Editing a nanobody against a Canibacter metal transporter

The starting design is a nanobody that rests its CDR2 loop against helix and strand residues of the target, with help from CDR1, CDR3 and the framework. The target is a divalent metal cation (Fe/Co/Zn/Cd) transporter from Canibacter, possibly just one domain. All structures and outcomes here come from computation, not experiment.

Target: MTSTSPAGAQPSDNELLQQLEAELLQITNIDRVVRVTLFHIDGETLVVGAKVSLPAELEMRQVSAALTVAERRINRLLPAAKHIFVTPDVYFDDTLTASTSTIVTLSYD

Starting design: QVQLQESGGGLVQAGGSLRLSCAASGSISRSSYMTWYRQAPGKQREWVATMYLPLLIRYASSVEGRFTLSRDNAKNTVYLQMNSLKPEDTAVYYCNLKDNGNSYWGQGTQVTVSS

Numbering runs sequentially along each chain, not by an antibody scheme. The nanobody's Tyr52, Leu55 and Leu56 meet a largely hydrophobic patch including the target's Leu16, Leu38, Leu46 and Ile103. Its Arg58 and Lys98 form salt bridges with the target's Asp13 and Glu44, respectively. Each trial edits the best nanobody so far, called the parent.

Q: Would phenylalanine in place of Tyr33 and leucine in place of Pro54 be expected to raise or lower binding?

A: Lower it, most likely. In the parent, Tyr33 in CDR1 leans on the target's Ala80, while Pro54 in CDR2 has no steady contact. The variant cannot be placed reliably. Proline's rigidity may shape the loop, but the edits are not separated here.

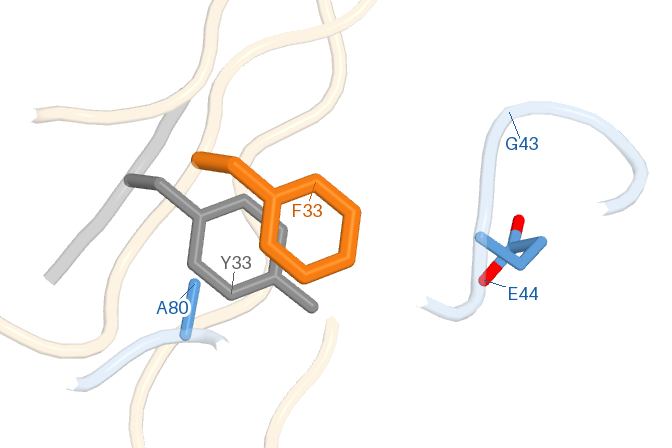
Phenylalanine in place of Tyr33 near the target's Glu44 and Ala80, with the old side chain gray, the new one orange and target residues blue. These views use one predicted model apiece and draw its polar contacts as dashes; some don't hold up in repeat predictions, and the text doesn't count them.

Q: With isoleucine in place of Arg58, does the nanobody hold on as well as before?

A: Yes, about as well, by prediction. This CDR2 position keeps touching the target's His40 but loses Ile103 and the Asp13 salt bridge, and the nanobody's Leu56 also leaves Ile103. The bridge appears dispensable. The parent stays.

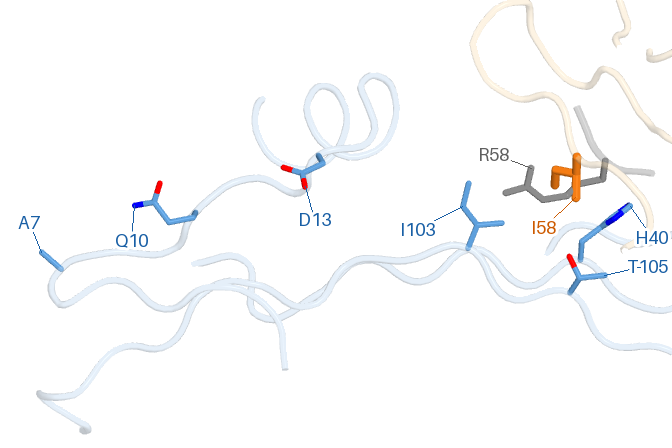
Isoleucine in place of Arg58, near the target's Asp13, His40 and Ile103.

Q: What happens to affinity with tyrosine in place of Arg58 and methionine in place of Tyr59?

A: Predicted affinity falls. Tyr59 has no steady contact to lose, and the variant's position is uncertain. Since isoleucine manages without the salt bridge, a poorly fitting ring at 58 or the change at 59 seems a likelier cause.

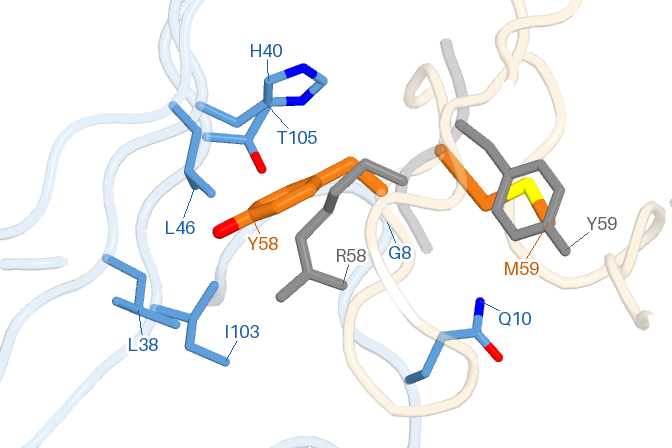
Tyrosine in place of Arg58 and methionine in place of Tyr59, near the target's Gln10, His40 and Ile103.

Q: Would phenylalanine in place of Leu56 and asparagine in place of Lys98 be expected to raise or lower binding?

A: Lower it, most likely. Leu56 nestles among the target's Leu16, Leu38, Leu46 and Ile103, and Lys98 in CDR3 pairs with its Glu44. No dependable pose emerges. A ring could crowd the patch, and neutral asparagine cannot form a salt bridge; either may matter.

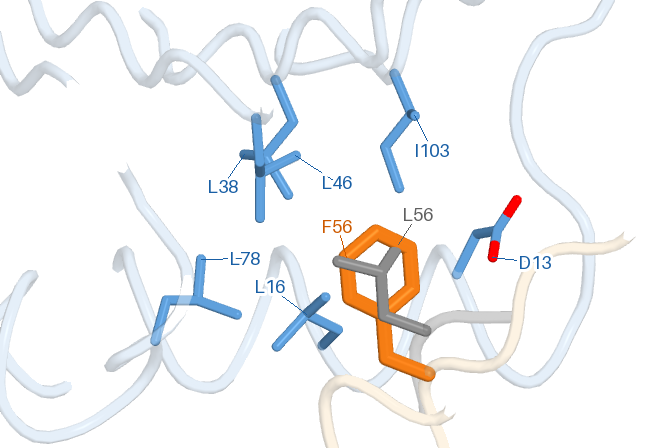
Phenylalanine in place of Leu56, near the target's Leu16, Leu38, Leu46 and Ile103.

Q: With glycine in place of Ser32 and phenylalanine in place of Tyr33, does the nanobody hold on as well?

A: Yes, and even better, by prediction. Position 32 has no steady contact either way. Phe33 keeps the target's Ala80 and adds Glu44, against which the nanobody's Lys98 now also packs. The ring or a more flexible loop could be responsible. Both edits enter the parent, and phenylalanine's presence here casts suspicion on Leu54 in the first trial.

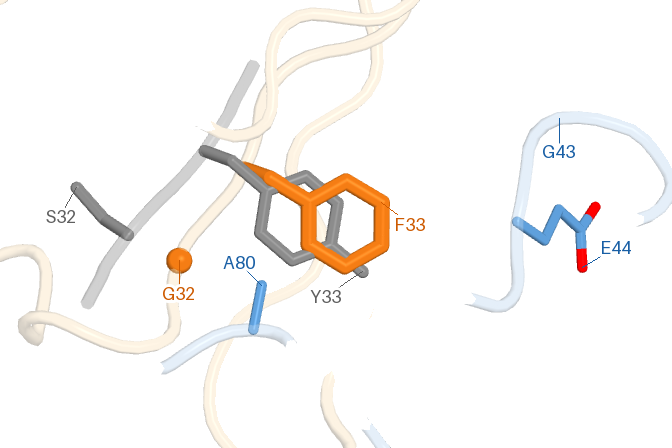
Glycine in place of Ser32 and phenylalanine in place of Tyr33, near the target's Gly43, Glu44 and Ala80.

Q: What happens to affinity with phenylalanine in place of Arg30 and tryptophan in place of Leu53?

A: Predicted affinity falls sharply. Arg30 in CDR1 hydrogen-bonds to the backbone of the target's Arg76 and lies against Pro79, while Leu53 in CDR2 touches the target's Leu78. The variant finds no convincing placement, perhaps because this edge cannot accommodate bulky rings.

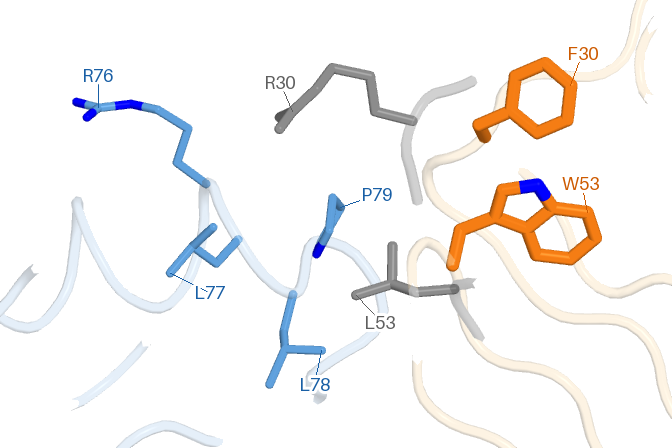
Phenylalanine in place of Arg30 and tryptophan in place of Leu53, near the target's Arg76, Leu78 and Pro79.

Q: Would threonine in place of Leu53 be expected to raise or lower binding?

A: Raise it, most likely. Threonine still touches the target's Leu78. Around the target's Gly43, the nanobody's Tyr52 and Lys98 gain hydrogen bonds to the backbone, Thr50 trades one for packing, and Trp47 loses contact. The smaller side chain may let the loop settle differently. Thr53 is carried forward.

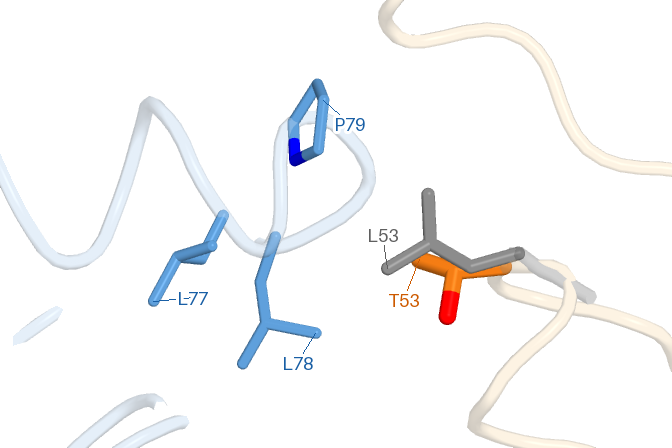
Threonine in place of Leu53, near the target's Leu77, Leu78 and Pro79.

Q: With methionine in place of Ser31 and valine in place of Leu56, does the nanobody hold on as well?

A: No, it is predicted to hold on far less well. In the parent, Ser31 in CDR1 hydrogen-bonds to the backbone of the target's Pro79, and Leu56 fills the hydrophobic patch. The variant's pose is unresolved. Valine may be too short, methionine too large, or both.

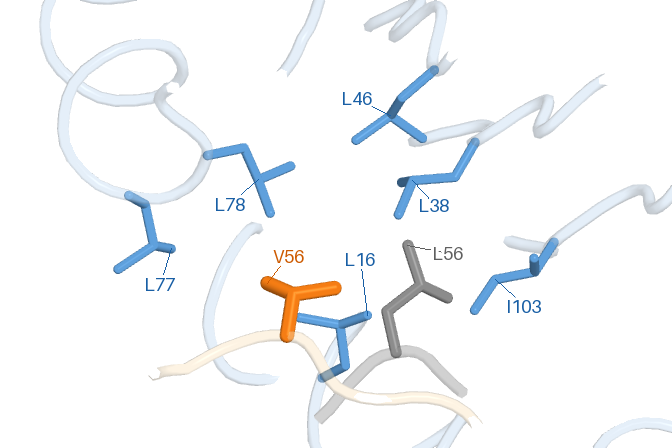
Valine in place of Leu56, near the target's Leu16, Leu38, Leu46 and Ile103.

Q: What happens to affinity with tyrosine in place of Phe33?

A: Predicted affinity holds steady. Tyrosine keeps the target's Ala80, touches Gly43, and hydrogen-bonds to the backbone of Gly43 and Glu44. Those bonds may only repay the cost of taking a hydroxyl out of water. Phe33 stays, though this tie hints that Gly32 contributes to their joint gain.

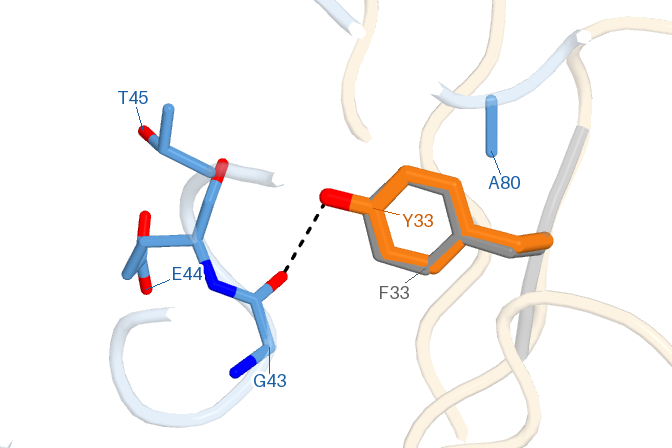
Tyrosine in place of Phe33, near the target's Gly43, Glu44 and Ala80.

Q: Would glutamate in place of Phe33 and proline in place of Tyr52 be expected to raise or lower binding?

A: Lower it greatly, most likely. Both parent rings touch the target's Ala80, and Tyr52 also meets Leu46 and hydrogen-bonds to His40 and the Gly43 backbone. The variant has no trustworthy pose. Lost rings, a constrained backbone and a negative charge near the target's Glu44 could all contribute.

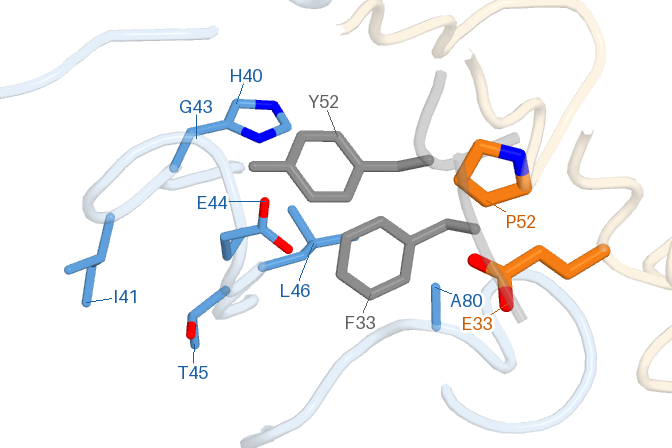
Glutamate in place of Phe33 and proline in place of Tyr52, near the target's His40, Glu44, Leu46 and Ala80.

Q: With serine in place of Arg58 and arginine in place of Tyr59, does the nanobody hold on as well?

A: No, its predicted hold is far weaker. Serine hydrogen-bonds to the target's His40 but gives up Asp13 and Ile103. Arg59 loses the contact Tyr59 makes in this parent with the target's Gln10. The whole nanobody shifts, so these neighbors may together steady its position.

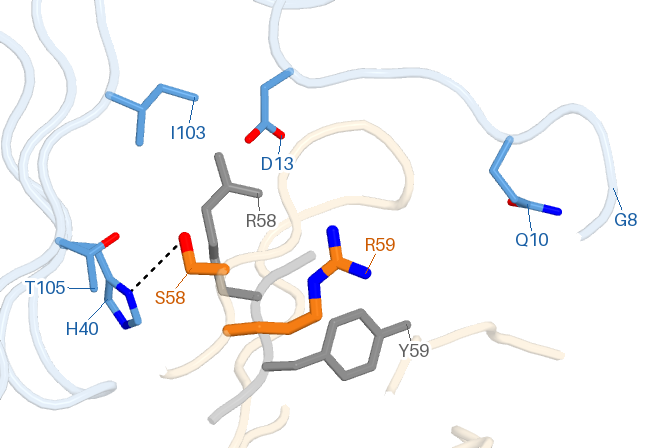
Serine in place of Arg58 and arginine in place of Tyr59, near the target's Gln10, Asp13 and His40.

Q: What happens to affinity with leucine in place of Thr53 and arginine in place of Lys98?

A: Predicted affinity falls. Position 53 still touches the target's Leu78. Arginine keeps lysine's hydrogen bond to the target's Gly43 backbone but stops packing against Glu44. Restoring leucine undoes an earlier gain, so arginine need not be the cause.

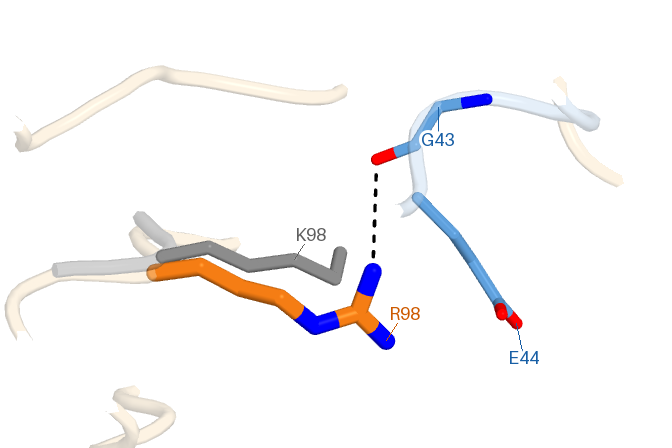
Arginine in place of Lys98, near the target's Gly43 and Glu44.

Q: Would leucine in place of Ile57 be expected to raise or lower binding?

A: Neither; it would likely leave binding unchanged. At this CDR2 position, both similar side chains only graze the target's Gln10. Ile57 stays.

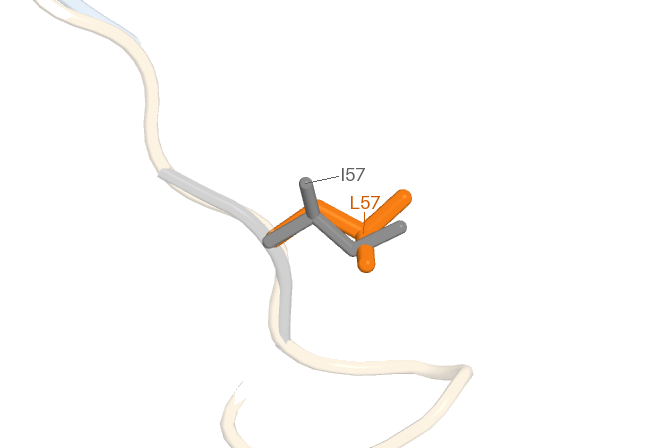
Leucine in place of Ile57, with no target residue near enough to draw.

Q: With glycine in place of Ser31 and isoleucine in place of Thr35, does the nanobody hold on as well?

A: Yes, and even better, by prediction. Gly31 gives up serine's hydrogen bond and just brushes the target's Pro79 and Ala80. Where Thr35 in CDR1 skims the target's Gly43, isoleucine packs against Glu44, as Phe33 does again. The nanobody's Trp47 gains a hydrogen bond to the Gly43 backbone while Tyr52 loses one. Closer packing around glutamate's carbon stem may help, though neither edit is tested alone. Both join the parent.

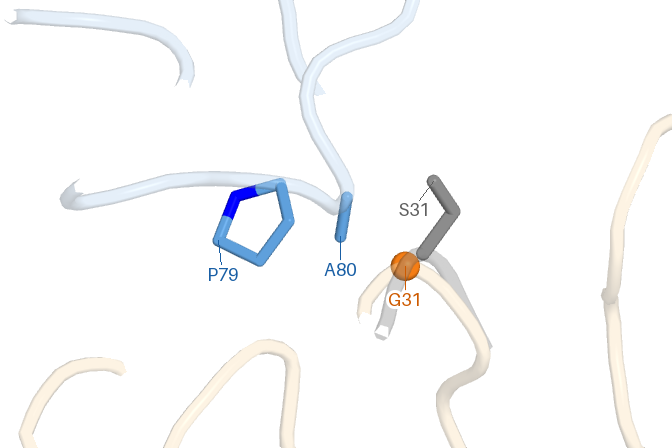
Glycine in place of Ser31, near the target's Pro79 and Ala80.

Q: What happens to affinity with glycine in place of Leu56?

A: Predicted affinity plunges. Glycine has no side chain to offer the target's Leu16, Leu38, Leu46 and Ile103, and the variant cannot be positioned with any certainty. This single edit suggests that leucine is a hydrophobic anchor.

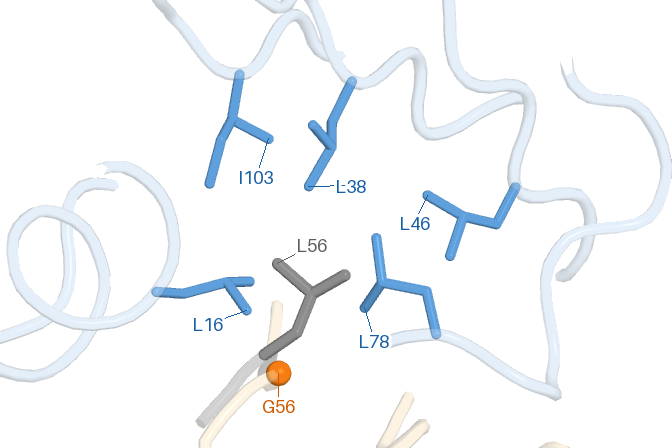
Glycine in place of Leu56, laid onto the parent's pose near the target's Leu16, Leu38, Leu46 and Ile103.

Q: Would tryptophan in place of Phe33 be expected to raise or lower binding?

A: Lower it greatly, most likely. Tryptophan keeps the target's Ala80 but loses Glu44, and the nanobody's Arg30 comes off the target's Pro79. The double ring seems too large for a site that accepts phenylalanine or tyrosine.

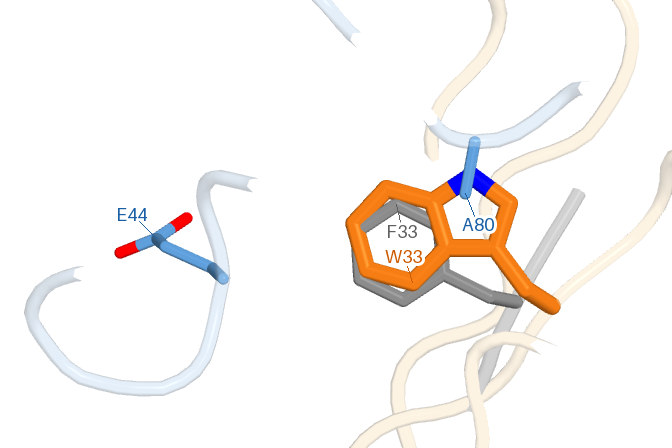
Tryptophan in place of Phe33, near the target's Glu44 and Ala80.

Q: With arginine in place of Tyr52, does the nanobody hold on as well?

A: No, it is predicted to hold on less well. Tyrosine packs against the target's His40, Glu44, Thr45, Leu46 and Ala80, hydrogen-bonding to His40 and the Thr45 backbone. Arginine bonds to the Glu44 and Ala80 backbone but packs only against Leu46, and the framework's Tyr37 and Trp47 lose hydrogen bonds. New polar contacts apparently cannot replace the ring's broad fit.

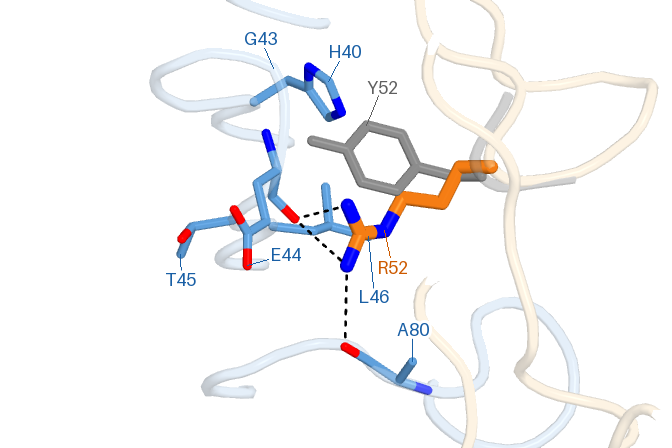
Arginine in place of Tyr52, near the target's His40, Glu44, Leu46 and Ala80.

Q: What happens to affinity with serine in place of Gly31 and alanine in place of Phe33?

A: Predicted affinity falls steeply. Serine, like glycine, only brushes the target's Pro79, while alanine loses Glu44 and scarcely reaches Ala80. The nanobody's Arg30, Leu56 and Arg58 also shed contacts. Earlier parents carry Ser31, so the missing ring is the likelier cause.

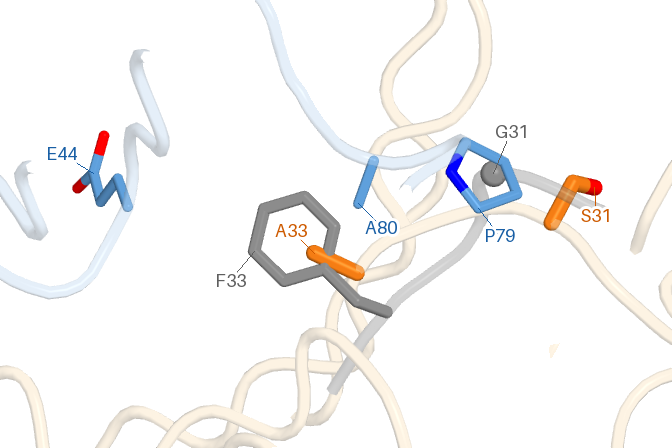
Serine in place of Gly31 and alanine in place of Phe33, near the target's Glu44, Pro79 and Ala80.

The best design overall carries Gly31, Gly32, Phe33, Ile35 and Thr53. It is predicted to bind far better than the start, with a confidently modelled interface.

Final design: QVQLQESGGGLVQAGGSLRLSCAASGSISRGGFMIWYRQAPGKQREWVATMYTPLLIRYASSVEGRFTLSRDNAKNTVYLQMNSLKPEDTAVYYCNLKDNGNSYWGQGTQVTVSS

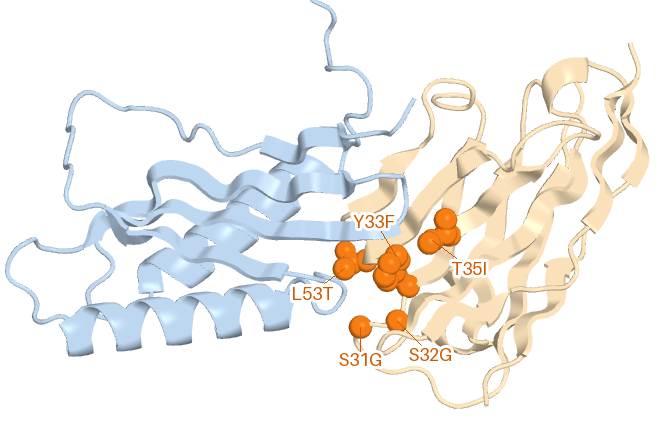
The final complex, with the target pale blue, the nanobody pale orange and side chains that differ from the start as orange spheres.

For this target, the predictions favor leucine at nanobody position 56 to fill the hydrophobic patch, and tyrosine at 52 to span the target's His40, Leu46 and Ala80. They favor a single aromatic ring at 33, with Ile35, Tyr37 and Lys98 gathered around the target's Glu44. Threonine beats leucine at 53, and the favored CDR1 has glycines at 31 and 32. Position 57 accepts leucine, and 58 accepts isoleucine despite losing its salt bridge. The predictions argue against emptying position 56, putting arginine at 52, and making 33 much larger or smaller. Replacing Arg30, Pro54 or Tyr59 also looks risky, though that evidence comes only from paired edits.